The target is the tail tube protein: MAKGALQWDENTKRLYSVGVDRGVLYVMGDGGKYQDGVAWSGLTKVTESPEGAESNKKYADNRVYANIISTETFKGTIEAFYSPKEFDQCDGMAELTKGVMVTQQTRKKFGLCYRTLIGNDTDGTDHGSEIHLVYGATASPSSKDRETINESPEPASLSWSFDTEPVNVTGMKPTAHIVIRSTDVEKEKWTKLEEALYGKGDTGTGTEPKLPLPDEIKTLLQ

The starting binder is: SGPMTKKEFEFVVRLGEKIAEKLKDEKELRVILDIDEEGRVKMRVSIIGAIEVYSNRQLKRLYRMAGSDDEKIDRIAREIARRVRAKQ

This is the structural model for those sequences.
Amino acid sequence: MAKGALQWDENTKRLYSVGVDRGVLYVMGDGGKYQDGVAWSGLTKVTESPEGAESNKKYADNRVYANIISTETFKGTIEAFYSPKEFDQCDGMAELTKGVMVTQQTRKKFGLCYRTLIGNDTDGTDHGSEIHLVYGATASPSSKDRETINESPEPASLSWSFDTEPVNVTGMKPTAHIVIRSTDVEKEKWTKLEEALYGKGDTGTGTEPKLPLPDEIKTLLQ
Amino acid sequence: SGPMTKKEFEFVVRLGEKIAEKLKDEKELRVILDIDEEGRVKMRVSIIGAIEVYSNRQLKRLYRMAGSDDEKIDRIAREIARRVRAKQ
Repeated sequence: MAKGALQWDENTKRLYSVGVDRGVLYVMGDGGKYQDGVAWSGLTKVTESPEGAESNKKYADNRVYANIISTETFKGTIEAFYSPKEFDQCDGMAELTKGVMVTQQTRKKFGLCYRTLIGNDTDGTDHGSEIHLVYGATASPSSKDRETINESPEPASLSWSFDTEPVNVTGMKPTAHIVIRSTDVEKEKWTKLEEALYGKGDTGTGTEPKLPLPDEIKTLLQ
Repeated sequence: SGPMTKKEFEFVVRLGEKIAEKLKDEKELRVILDIDEEGRVKMRVSIIGAIEVYSNRQLKRLYRMAGSDDEKIDRIAREIARRVRAKQ
């Protein structure tokens, strides 16, 4: 094992993330399985805000204490110029009558895929990309959007907060968020990953975009 | 303003239906009724590039103008659709 002084100032090691694109929505259907992916072209930003674990104590059988520690919760915010129609059921909306939706309905869970470009001081944004996978998300509206719509009919940026329900990963703690870096994956495997997530071939005749579970991602990238 | 009566709500639903029909060819059209716990309603009408929101009080005013008169409701819907398109 080689040893040596630490180095910090290498340009190729100073990475930054730029831009969000290639959003894909996967609505959770019956039985907890994700439906085929739908492109989210209006997606503009995803802000990640993980929250730490909590400790809770419970009393059972008078003198017995149970200490239940909440797992770390992955949360965030989605911003977009618009959302696909399939997201309406994730946003607590249902059709009341022809062309009219009502809010405050049961919200379906969803998965989200989005891409960020990785830049560095040497190559700029040509260095690579990251694919982000979010599992088991439940959206709620942001109060900010509700306040700005009526009196300023500007092009609104829509916003939703979300929380998540972690998914089991063999040999690891459950997680709701996977980040896959193109620079860490062989090009052939990266292509297979993109084909799985985005689908392959022509509309109607190719393969459907799917959201692989974490263990399936592991198999695909091996 | 207070909660929507049955007649007021029926008007809002009918108005929403007519607006949705008049804007059906617009991209990402949404007509959304946001109903709170007290039974008050906001109506949001949006297309790409334009959003209009009508408060509970505004919807009650529109009801006082049109009642259940389908032709009057249709005229209000046409004007709302025109305003939404004009904001694109």

All structures and outcomes here are computational predictions, and none has been tested by experiment.

The first round puts leucine in place of the binder's Ala20, which lies in the first helix against target Gly99. Is this variant predicted to be a stronger binder? No, weaker, and the starting design remains the incumbent. The variant cannot be placed reliably on the target, perhaps because so close an approach to the target's backbone leaves little room for leucine.

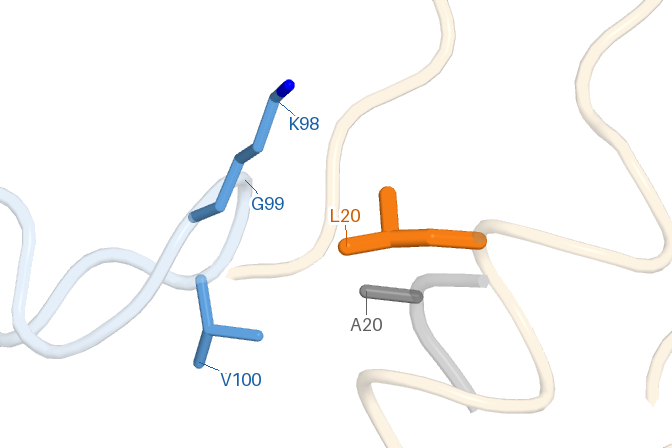
Leucine (orange) in place of Ala20 (gray), with target Lys98, Gly99 and Val100 in blue. Here and below, any dashes link polar atoms that lie close in one sampled model; some don't hold up in repeat predictions, and the text doesn't count them.

Ser46, on the binder's second strand, makes no lasting contact with the target. How does glutamate in place of Ser46 look for binding? Very promising: predicted binding improves greatly, and this becomes the incumbent. Glu46 only grazes target Leu158, while binder Arg30 gains a hydrogen bond to target Ser83. These small changes do not fully explain the gain.

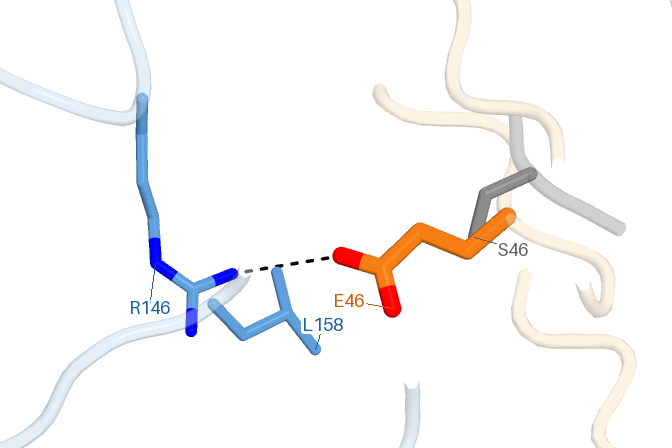
Glutamate in place of Ser46, with target Arg146 and Leu158.

On the same strand, Lys42 brushes target Glu147. Which way does glutamate in place of Lys42 shift affinity? Upward, by prediction, and the mutation is kept. Glu42 rests against target Arg146 and forms a salt bridge with it, so charge pairing is the likely benefit.

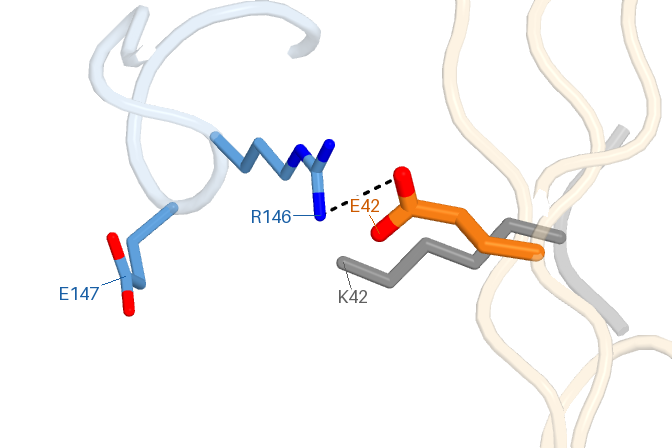
Glutamate in place of Lys42, with target Arg146 and Glu147.

The next round combines proline in place of Leu29, lysine in place of Glu42, proline in place of Ile48 and leucine in place of Val84. In the binder's loops, Leu29 hydrogen-bonds through its backbone to target Lys85, and Ile48 leans on target Tyr82. Glu42 pairs with target Arg146, while Val84, in the third helix, has no steady partner. Is the combination expected to bind more strongly? Yes, and all four mutations carry forward.

Pro29 loses the hydrogen bond and Lys42 the salt bridge, Pro48 stays on target Tyr82, and Leu84 remains unengaged. Binder Lys27, Glu28 and Glu46 now settle against target Tyr82, Pro84 and Leu158, respectively. The prolines may stiffen the loops enough to outweigh the losses, but no single mutation can be credited.

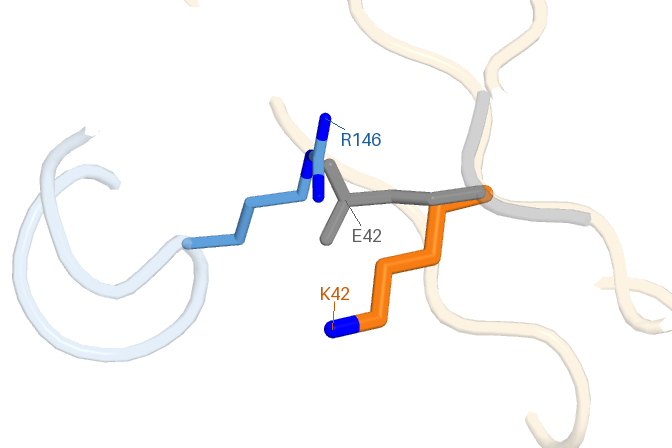
Lysine in place of Glu42, with target Arg146.

Arg44, on the binder's second strand, has no consistent target contact. How does glutamate in place of Arg44 look for binding? Poor; modelled binding deteriorates, and the incumbent stays. Glu44 finds no partner either, so the contacts leave the decline unexplained.

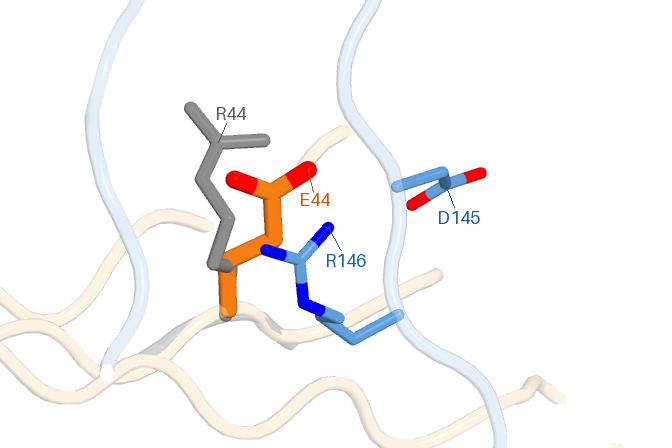
Glutamate in place of Arg44, with target Asp145 and Arg146.

Now the binder takes leucine in place of Val13, tyrosine in place of Lys27, tryptophan in place of Ile32 and methionine in place of Asp34. Val13, in the first helix, skims target Leu96, Thr97 and Val100, while Lys27 forms a salt bridge with target Asp9 and lies against Tyr82. On the binder's first strand, Ile32 meets target Met93 and Met101, and Asp34 hydrogen-bonds to target Thr103. Which way does affinity move? Sharply downward, the prediction says, and none of these is kept. No reliable bound arrangement emerges. Lost polar contacts or crowding by tryptophan could be responsible, but the effects cannot be separated.

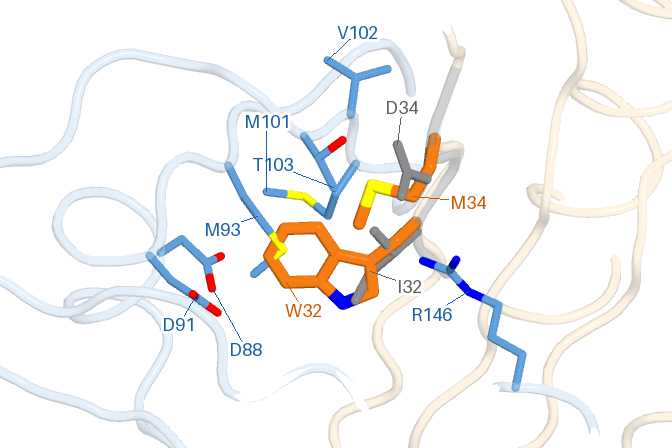
Tryptophan in place of Ile32 and methionine in place of Asp34, overlaid on the incumbent's pose, with target residues including Met93, Met101 and Thr103.

Phe9, in the binder's first helix, lightly touches target Leu96. Does glutamine in place of Phe9 make a stronger binder? No, it is predicted to be much weaker, and Phe9 stays. The variant's position on the target becomes uncertain. So slight a contact hardly explains this; the aromatic ring may instead support the binder's own fold.

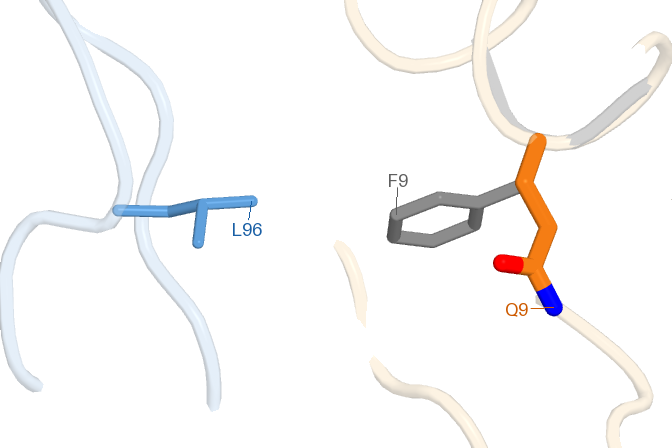
Glutamine in place of Phe9, overlaid on the incumbent's pose, with target Leu96.

Lys87, in the binder's third helix, just reaches target Asn150. How does tyrosine in place of Lys87 look for binding? Unremarkable, with predicted binding about unchanged, so the incumbent stands. Tyr87 lies against target Pro153 and Pro155, binder Ile51 gains a backbone hydrogen bond with target Glu154, and binder Glu52 meets target Glu151 and Ser152. However, binder Lys27 loses its salt bridge to target Asp9, which may offset these gains.

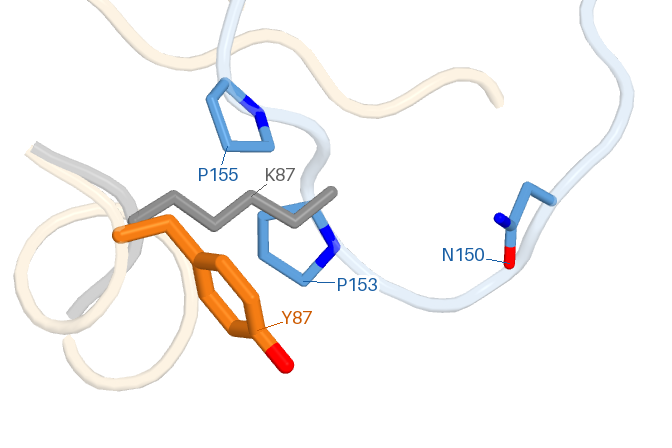
Tyrosine in place of Lys87, with target Asn150, Pro153 and Pro155.

Arg30, on the binder's first strand, hydrogen-bonds to target Ser83 and to the backbone of Ser83 and Pro84, and forms a salt bridge with target Asp88. In which direction does leucine in place of Arg30 shift affinity? Downward; computed affinity drops steeply, and the mutation is discarded. No convincing complex forms, probably because leucine's side chain supplies neither the charge nor the hydrogen bond donors this site accepts.

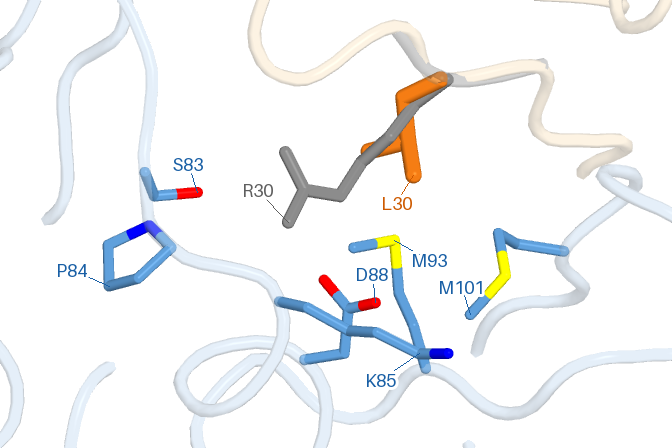
Leucine in place of Arg30, overlaid on the incumbent's pose, with target residues including Ser83, Pro84 and Asp88.

Ile47, on the binder's second strand, grazes target Phe81. Is the variant with tyrosine in place of Ile47 a stronger binder? No, it is modelled as far weaker, and the incumbent holds. Tyr47 makes no stable target contact. Binder Gln58 reaches target Ile149, but binder Lys27 parts from target Asp9, and binder Glu28 from target Tyr82 and Pro84. The larger ring may disturb how the binder sits.

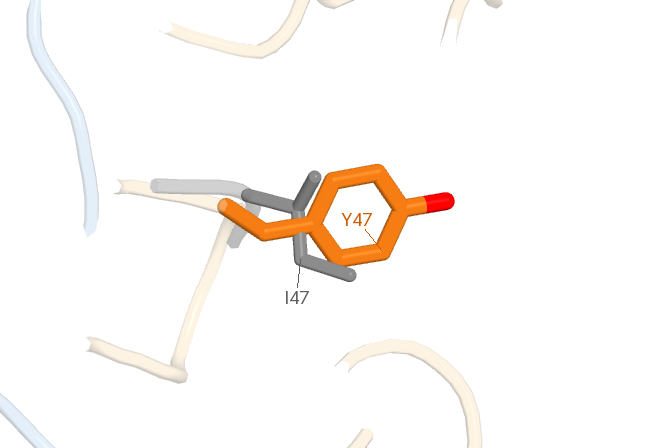
Tyrosine in place of Ile47, with no target residue near enough to show.

Another round puts tryptophan in place of Arg30, the binder's link to target Ser83, Pro84 and Asp88. How does this look for binding? Very poor; predicted binding deteriorates badly, and arginine stays. As with leucine, the binder finds no dependable placement, suggesting that hydrophobic bulk cannot replace arginine's charged, hydrogen-bonding tip.

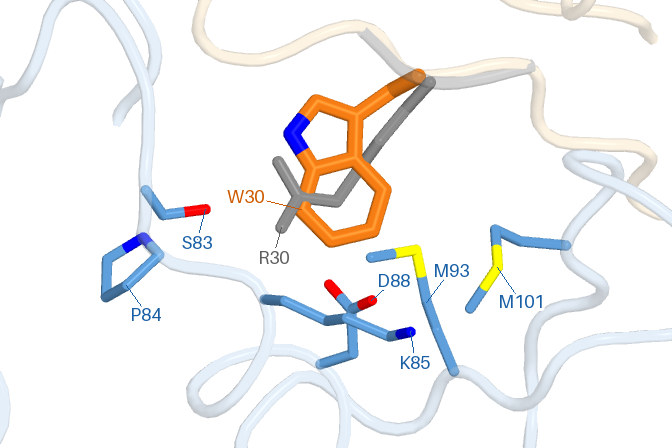
Tryptophan in place of Arg30, overlaid on the incumbent's pose, with target residues including Ser83, Asp88 and Met93.

Gly49, in a binder loop, shares a backbone hydrogen bond with target Ala156. Where does leucine in place of Gly49 send affinity? Upward; affinity is expected to rise, and this is the new incumbent. Leu49 keeps the bond and nestles against target Lys13, Phe81 and Pro155, probably burying nonpolar surface that glycine leaves uncovered. Elsewhere, binder Lys87 gains a hydrogen bond to the backbone of target Asn150, while binder Ile35 loses its bond to target Gln104.

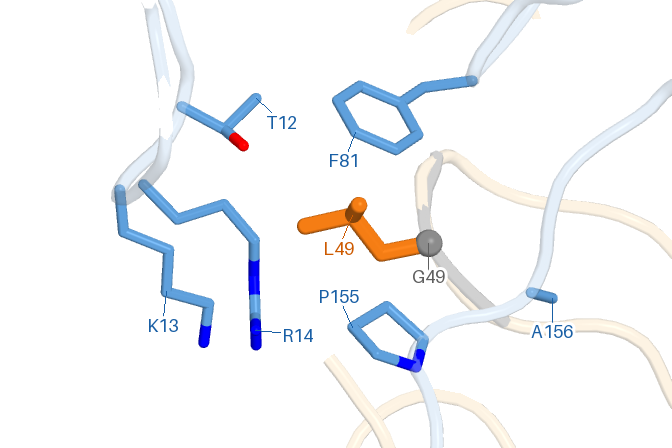
Leucine in place of Gly49, with target residues including Lys13, Phe81, Pro155 and Ala156.

Glu37 sits in a binder loop without a regular target partner. Does lysine in place of Glu37 give a stronger binder? No, it is predicted to bind about as well, and the incumbent is retained. Lys37 is equally unengaged, which probably explains why reversing the charge matters so little.

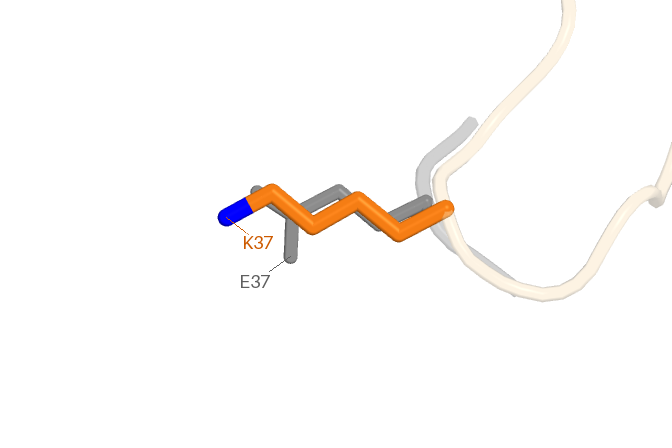
Lysine in place of Glu37, with no target residue close enough to draw.

Binder Leu49 touches target Lys13, Phe81 and Pro155 and bonds to the backbone of Ala156. How does proline in place of Leu49 look for binding? Very poor; computed binding falls sharply, so leucine stays. Pro49 only brushes target Pro155 and Ala156, and the backbone bond is gone. Binder Lys27, Glu28 and Glu46 also lose contacts, although Pro29 and Val31 gain some. Proline lacks an amide hydrogen and restricts the backbone, which likely spoils the pairing.

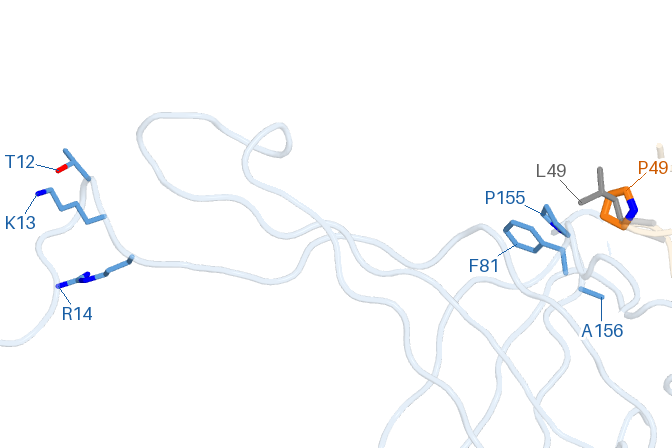
Proline in place of Leu49, with target residues including Lys13, Phe81, Pro155 and Ala156.

In the present incumbent, binder Arg44 lies near the like-charged target Arg146. Which way does glutamate in place of Arg44 shift affinity in this setting? Neither way; predicted affinity is about unchanged, and Arg44 remains. Glu44 rests on target Arg146 and forms a salt bridge with it, and binder Val31 meets target Val100. These contacts may offset whatever cost the same mutation carried earlier, when it found no partner.

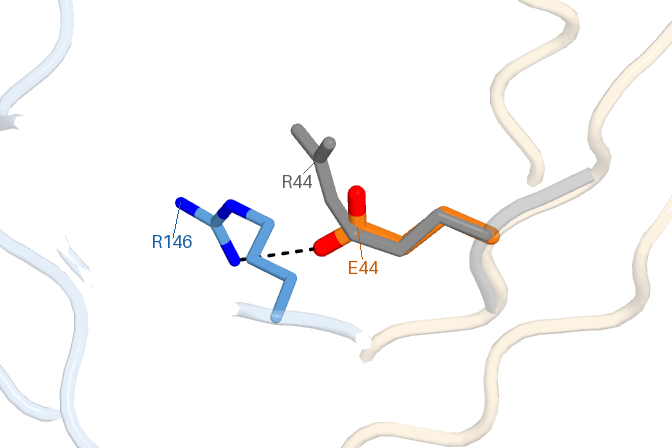
Glutamate in place of Arg44, with target Arg146.

The best design overall carries Pro29, Glu46, Pro48, Leu49 and Leu84, and is predicted, with a confident interface, to bind far better than the start: SGPMTKKEFEFVVRLGEKIAEKLKDEKEPRVILDIDEEGRVKMRVEIPLAIEVYSNRQLKRLYRMAGSDDEKIDRIAREIARRLRAKQ

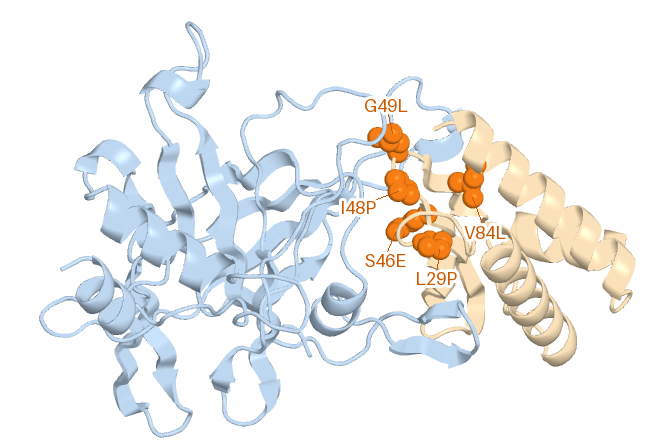
The final complex, with the target pale blue, the binder pale orange and side chains that differ from the start as orange spheres.

For this target, the predictions favor a binder whose Val31 and Leu33 pair backbone to backbone with target Met101 and Thr103. Beside them, position 30 needs arginine's charge and hydrogen bonds for target Ser83, Pro84 and Asp88. They also favor a nonpolar side chain such as leucine at binder position 49, covering target Phe81 and Pro155 while the backbone bonds to Ala156, and glutamate at binder position 46, near target Leu158. Supporting contacts, not tested singly, join binder Lys27 to target Asp9, Ile32 to target Met93, Asp34 to target Thr103 and Arg146, and Pro48 to target Tyr82.

On the binder, the predictions disfavor leucine or tryptophan at 30, proline at 49, added bulk such as leucine at 20 or tyrosine at 47, and polar glutamine at 9. New contacts alone, as with Glu44 or Tyr87, do not guarantee better predicted binding.